# Side-chain swaps in a nanobody against ribonuclease P protein

The surface this nanobody covers on the ribonuclease P protein component from Bacillota spans a helix, neighbouring strands and short loops. It offers exposed aromatic and aliphatic side chains, an accessible strand edge and a border rich in basic residues.

Target sequence: MKKEYRVKKSQEFAEIMNYKKFYTCPSFAIYVKPRKEDHARVGISVGKKMGKAVVRNKIKRQVRMMVQDIYSFEEKFDTIILVRVKYHEENYINNKKLLERLVKKVKI

Starting nanobody: QLQLVESGGGLVQAGGSLRLSCTASGSTVIMGWFRQGPGKEREFVAYITVDTEDTYYADSVKGRFTISRDNAKNTLYLQMNSLKSEDTAVYYCAAIAEGEGRRPVWGKGTRVTVSS

Co-folded model of the target and the binder:
């Protein structure tokens, strides 16, 4: 995922409660707000209880791959994706389907 | 409908400590604290993710405030240490419920006054 499409953790995650709408499923929670740039940005949060750094980095890479398949980056909203503990209970393909379904429900 | 009830506000001397509580009536994904000082906009203080328990703090409170949660009681805490006069504000609990198209739910707030 290109750097221009990423939400930097230090800049956006601390303001998460200012996001306009929230959508949840077992493996993910997503938080959306109107985008600031002429393109959509996506941030990915993988908490420390998801595992050691190697595990968390693997999850981040997997979710970045899902995002690149799901997003065109022309969407009218910025997104923060919180990966939930139940992510571990699903394979890659099922988690991607869950995330895609969630993103398609967003209305701004 | 999710409801949030704050408590624990009051008057405290500078350098003192205070603990705020917020009980949620239902399942939450994220809970946090915001505050609004006199003549100021509401500002972020801290939040915690419920199932992963990741914590995030505003720079102005980092190292002095601790956010935590008791899952069994469905209660959010804010331990405030080394209080300063600039911490004087109404403190609001906020949360996100499970579901689709959810907006943040806010408590009514609890007043904290830090005297010199």
């Amino acid at each position: 995922m290109k750097k221009e499409y990423r939400v930097k953790k230090s800049q956006e995650f601390a303001e998460i409660m200012n996001y306009k709408k929230f959508y949840t499923c077992p493996s993910f929670a997503i938080y959306v707000k109107p985008r600031k740039e002429d393109h959509a940005r996506v941030g990915i949060s993988v908490g420390k209880k998801m595992g050691k750094a190697v595990v968390r980095n693997k999850i981040k890479r997997q979710v970045r791959m899902m995002v690149q398949d799901i997003y065109s980056f022309e969407e009218k909203f910025d997104t923060i994706i919180l990966v939930r503990v139940k992510y571990h209970e699903e394979n890659y393909i099922n988690n991607k389907k869950l995330l895609e379904r969630l993103v398609k429900k967003v209305k701004i | 409908q999710l409801q949030l009830v704050e408590s624990g506000g009051g008057l405290v001397q500078a350098g003192g400590s205070l603990r705020l509580s917020c009980t949620a009536s239902g399942s939450t994904v994220i809970m946090g604290w915001f505050r609004q000082g006199p003549g100021k906009e509401r500002e972020f203080v801290a939040y915690i993710t419920v199932d992963t328990e990741d914590t995030y703090y505003a720079d102005s409170v980092k190292g002095r405030f601790t956010i935590s949660r008791d899952n069994a009681k469905n209660t959010l805490y804010l331990q405030m240490n080394s209080l300063k006069s600039e911490d004087t504000a109404v403190y609001y609990c906020a949360a996100i419920a499970e579901g689709e198209g959810r907006r943040p739910v806010w408590g009514k707030g609890t007043r904290v006054t830090v005297s010199s």

All structures and binding outcomes here are computed predictions, with no affinity measurements behind them. Residues are numbered sequentially along each chain, not by an antibody scheme. Each variant is made from, and compared with, the working design, meaning the best binder so far.

## V to I at position 29, T to I at position 49

The prediction for V to I at position 29 with T to I at position 49 is improved binding. Binder V29 only grazes target T24, A29 and R84, whereas I29 rests against T24. Position 49 keeps its contact with target L82 but trades a hydroxyl for more hydrocarbon, plausibly a better match for leucine. This variant cannot separate the two effects, and both swaps enter the working design.

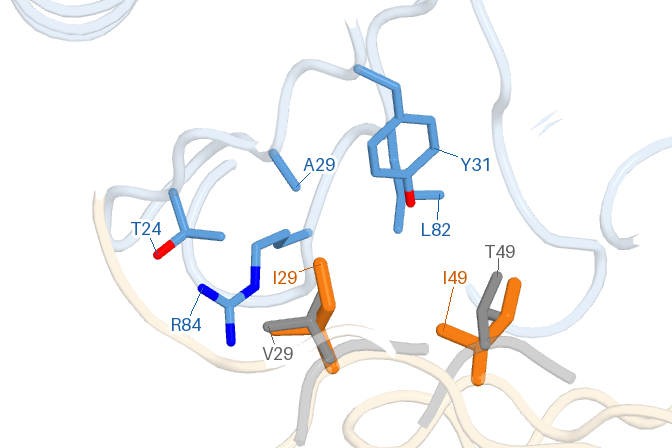
V to I at position 29 and T to I at position 49 near target T24 and L82, with old side chains gray, new ones orange and target residues blue. Throughout, dashed lines are the polar contacts of just the one model drawn; the discussion ignores those that don't recur across predictions.

## I to M at position 30

With I to M at position 30, predicted association is on par with the working design. Isoleucine lies against target F13 and L82, and methionine also reaches I16 and Y31. The cost of ordering a more flexible chain may offset that reach. I30 stays.

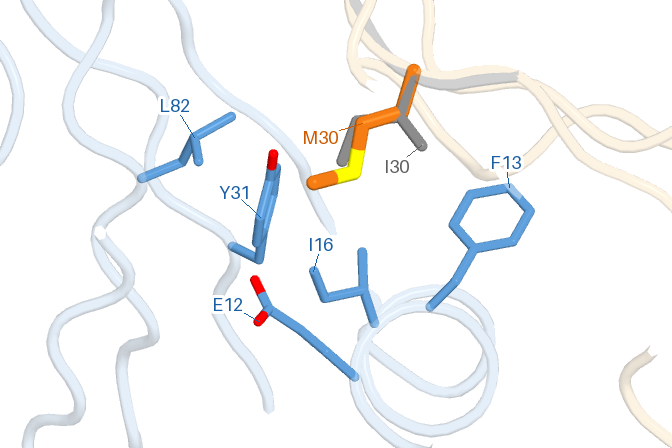
I to M at position 30 among target F13, I16, Y31 and L82.

## P to A at position 104

After P to A at position 104, the modelled grip is tighter than before. Both residues contact target M17 and F22, while elsewhere binder Y47 gains a hydrogen bond to target E12. Removing proline's backbone constraint may let the binder settle better, though the local contacts do not explain the gain. A104 is carried forward.

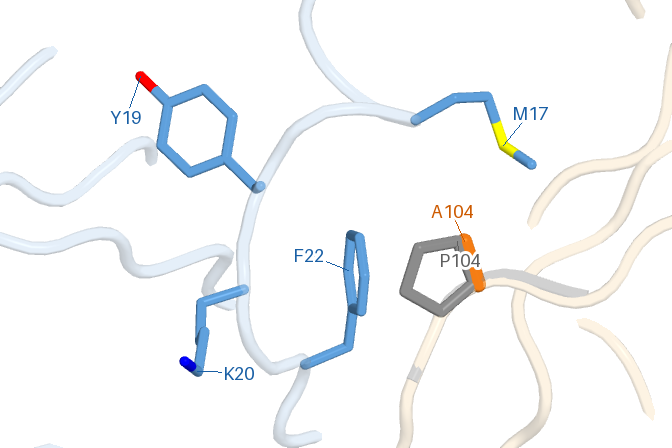
P to A at position 104 beside target M17 and F22.

## G to Y at position 32, R to I at position 103

G to Y at position 32 with R to I at position 103 leaves the predicted hold much looser. Binder G32 originally skims target F13, and binder R103 skims target K20, K21 and F22. The variant cannot be placed reliably, so its contacts are unknown. Crowding by tyrosine is plausible, but either swap could be responsible, and neither is kept.

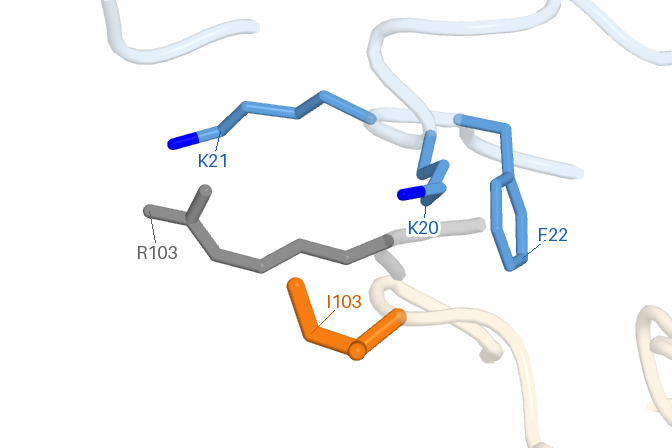
R to I at position 103 near target K20, K21 and F22.

## E to L at position 98, A to M at position 104

Modelling E to L at position 98 with A to M at position 104 gives greatly impaired binding. Leucine cannot reproduce glutamate's hydrogen bond to target T24 or its salt bridge with R84. Methionine may also crowd target M17 and F22, where alanine fits. With no dependable structure and two swaps, the cause is unresolved. Both are dropped.

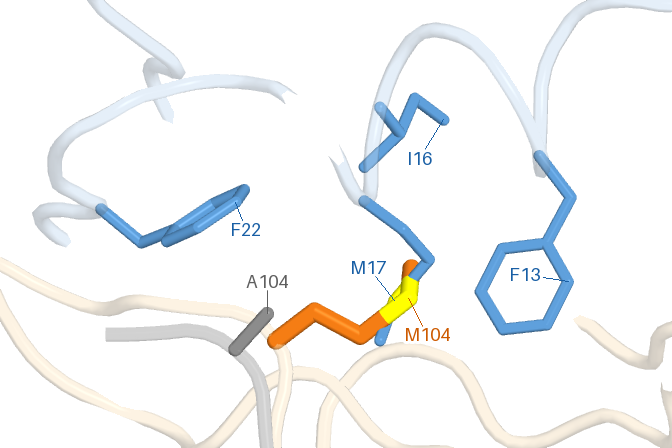
A to M at position 104, laid onto the earlier design's pose beside target M17 and F22.

## D to Y at position 54, G to P at position 101

For D to Y at position 54 with G to P at position 101, association is predicted to be strongly disfavored. Binder D54 normally hydrogen-bonds to the target backbone at K48 and K49, and binder G101 pairs its backbone with that of target F22. Tyrosine lacks the carboxylate and proline lacks an amide hydrogen, so either could disrupt an anchor. The variant's placement is uncertain, and both swaps are discarded.

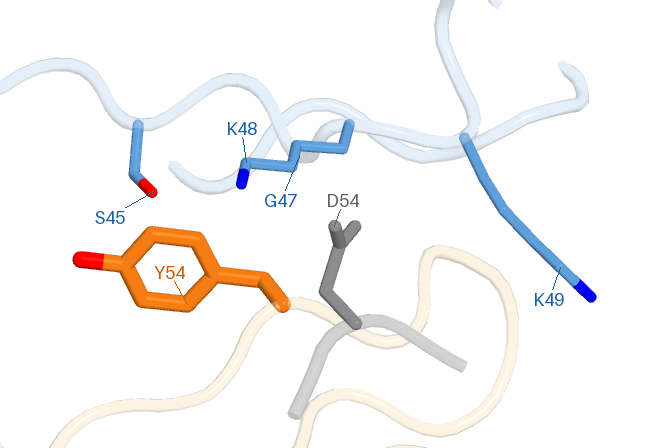
D to Y at position 54 near target G47, K48 and K49.

## I to V at position 29

With I to V at position 29, the computed grip is no tighter or looser than before. Valine here contacts target T24 and R84, while isoleucine contacts T24. This neutral reversal suggests that I49 supplied the earlier paired gain, although position 104 has changed since. I29 remains.

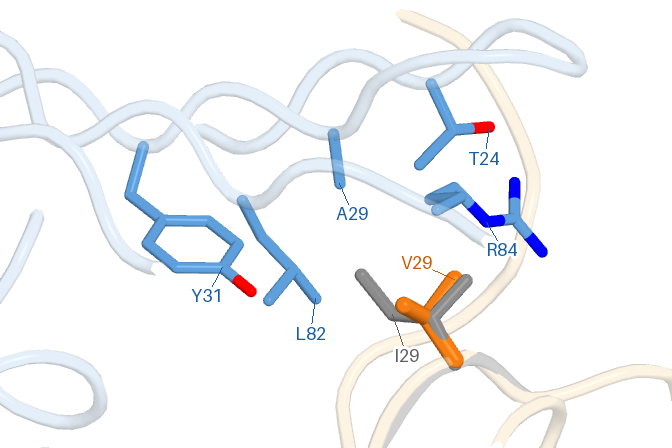
I to V at position 29 beside target T24 and R84.

## D to S at position 54

D to S at position 54 leaves the expected hold far looser. Aspartate nestles against target G47, K48 and K49, bonding to the backbone of both lysines, whereas serine merely brushes G47 and K48. A short, neutral hydroxyl apparently cannot replace a carboxylate at this basic site. D54 stays.

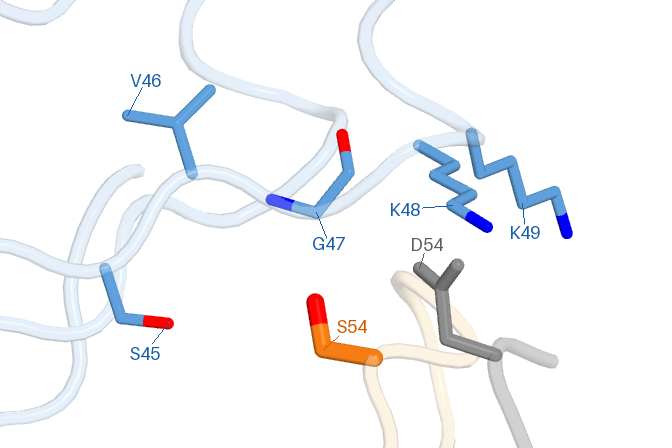
D to S at position 54 alongside target G47, K48 and K49.

## R to Y at position 102

The calculation for R to Y at position 102 shows sharply impaired binding. Arginine makes a backbone hydrogen bond with target F22, but tyrosine only grazes target K20. The salt bridge from binder D51 to target R84 also disappears. The side chain may therefore influence how the loop presents its backbone. R102 is retained.

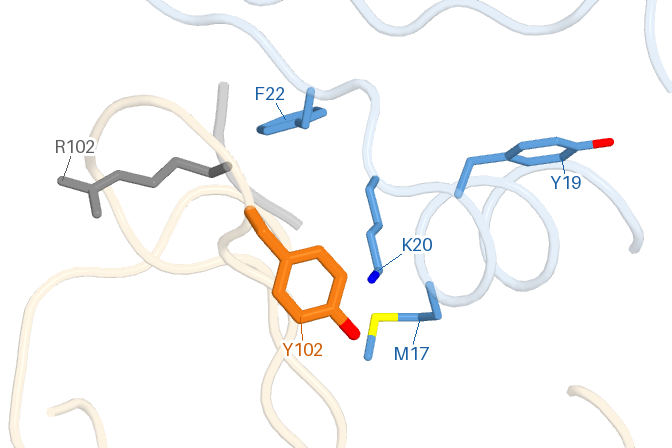
R to Y at position 102 near target K20 and F22.

## A to I at position 95

For the binder carrying A to I at position 95, modelled association is heavily disfavored. Alanine scarcely reaches target M17, and isoleucine makes no consistent target contact. Yet binder I30 and F34 both lose target F13, suggesting that added bulk disturbs the binding face indirectly. A95 stays.

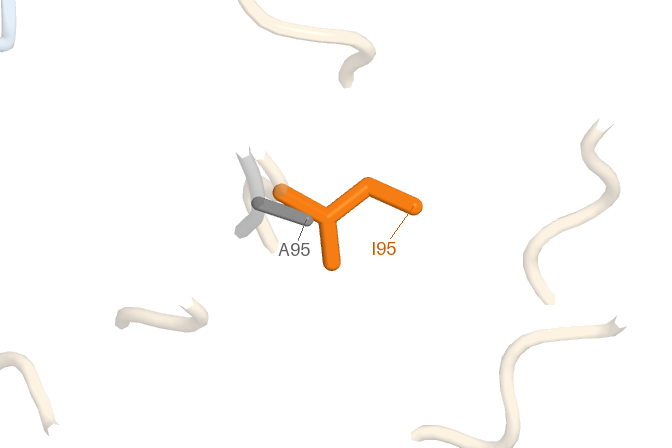
A to I at position 95, with no target residue close enough to be drawn.

## G to D at position 99

After G to D at position 99, the predicted grip is much looser. Glycine's backbone hydrogen bonds to target T24 give way to a glancing contact. Glycine probably permits a loop shape that aspartate adopts poorly, even though an acid might seem suited to this basic target. G99 is kept.

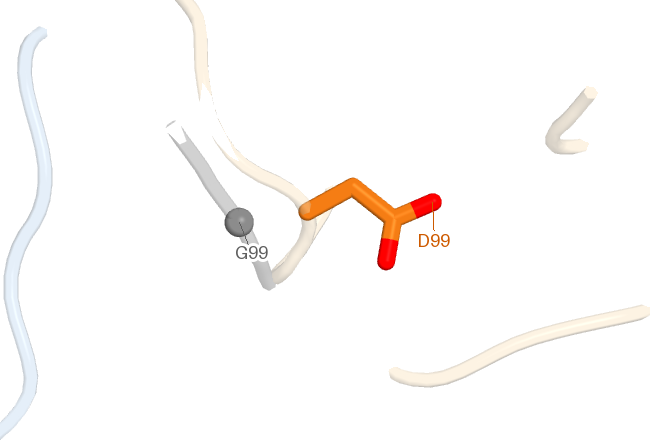
G to D at position 99, with the old binder laid onto the new pose and no target residue near enough to be drawn.

## Y to L at position 47

Y to L at position 47 leaves the computed hold far looser. Tyrosine lies against target F13 and hydrogen-bonds to E12. Leucine instead meets target I16 and M17, while binder I30 and F34 lose F13. Hydrophobicity alone seems insufficient to seat this helix, and Y47 remains.

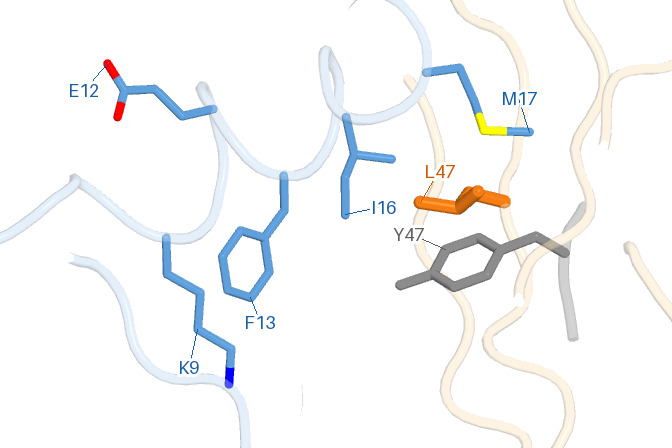
Y to L at position 47 among target E12, F13, I16 and M17.

## G to A at position 32, A to G at position 94

The model returns severely impaired binding for G to A at position 32 with A to G at position 94. The new methyl at 32 reaches target M17, but position 94 gives up its packing against target F13 and M17. Binder I30 and F34 again lose F13. The two methyl sites appear not to be interchangeable, though their separate effects are unknown. Neither swap is adopted.

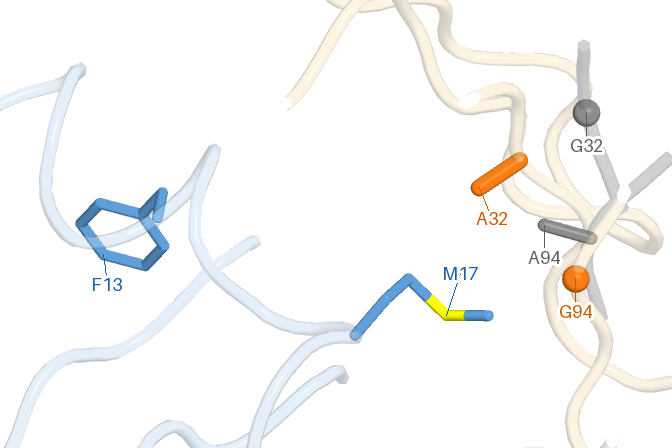
G to A at position 32 and A to G at position 94 beside target F13 and M17.

## Y to E at position 47

With Y to E at position 47, predicted association is strongly disfavored. Glutamate loses tyrosine's hydrogen bond to target E12 and only skims F13 and M17. Repulsion from E12 may contribute, but the leucine result points to a shared problem, loss of the hydroxyl-bearing ring. Y47 stays.

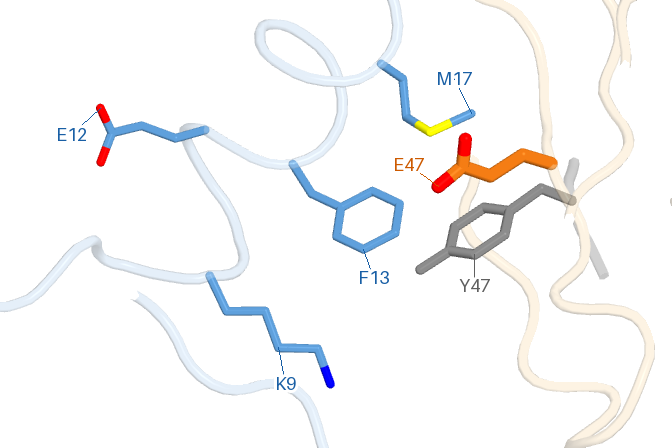
Y to E at position 47 near target E12, F13 and M17.

## G to L at position 101

G to L at position 101 makes the modelled grip far looser. Glycine bonds to the backbone of target F22, whereas the leucine variant has no trustworthy bound arrangement. This close approach probably leaves little room for a side chain, which would also fit the earlier proline-containing variant. G101 is retained.

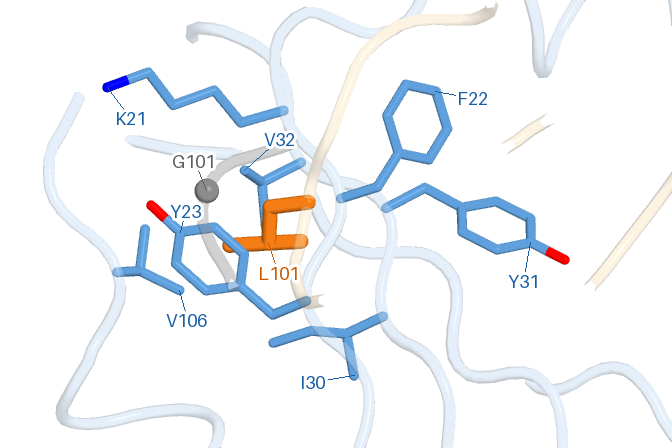
G to L at position 101, laid onto the earlier design's pose near target K21, F22 and Y23.

## G to K at position 32

G to K at position 32 leaves the predicted hold much looser. Glycine lightly touches target F13, and the lysine variant yields no reliable complex. A long, charged chain is likely ill suited to this hydrophobic junction. Together with the tyrosine- and alanine-containing variants, this suggests that space here is scarce. G32 stays.

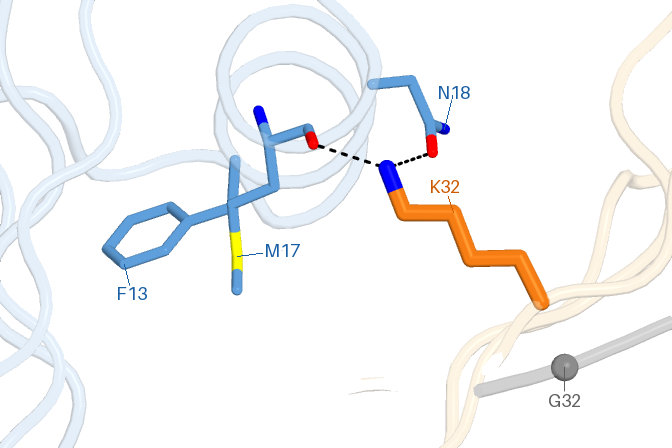
G to K at position 32 near target F13, M17 and N18.

## The resulting design

The best design combines V to I at position 29, T to I at position 49 and P to A at position 104. It is predicted to bind far better than the starting nanobody, and its interface is modelled with confidence.

Final sequence: QLQLVESGGGLVQAGGSLRLSCTASGSTIIMGWFRQGPGKEREFVAYIIVDTEDTYYADSVKGRFTISRDNAKNTLYLQMNSLKSEDTAVYYCAAIAEGEGRRAVWGKGTRVTVSS

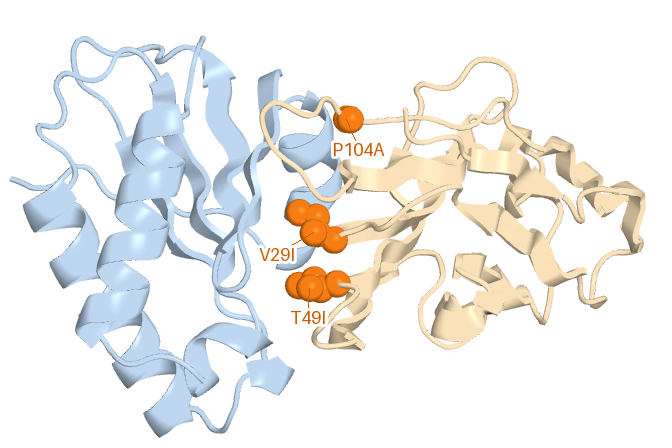
The whole final complex, with the target pale blue, the binder pale orange and side chains that differ from the start as orange spheres.

## What this target wants

The predictions favor a close hydrophobic fit over target F13, I16 and M17, supplied by binder I30, F34, F44, A94 and I96, with tyrosine at 47 also bonding to target E12. They support isoleucine at binder position 49 against target L82, and alanine over proline at 104. Position 29 accepts valine or isoleucine, and position 30 isoleucine or methionine.

At the basic border, the favored design uses acids. Binder D54 holds the backbone of target K48 and K49, binder D51 and E98 pair with target R84, and binder E100 pairs with target K105. Of these, only D54 is tested alone. Along the target's strand at F22 and T24, the predictions favor backbone pairing through binder G99, G101 and R102.

They argue against adding bulk at binder positions 32 and 95, placing side chains at 99 or 101, and giving up Y47, D54 or R102.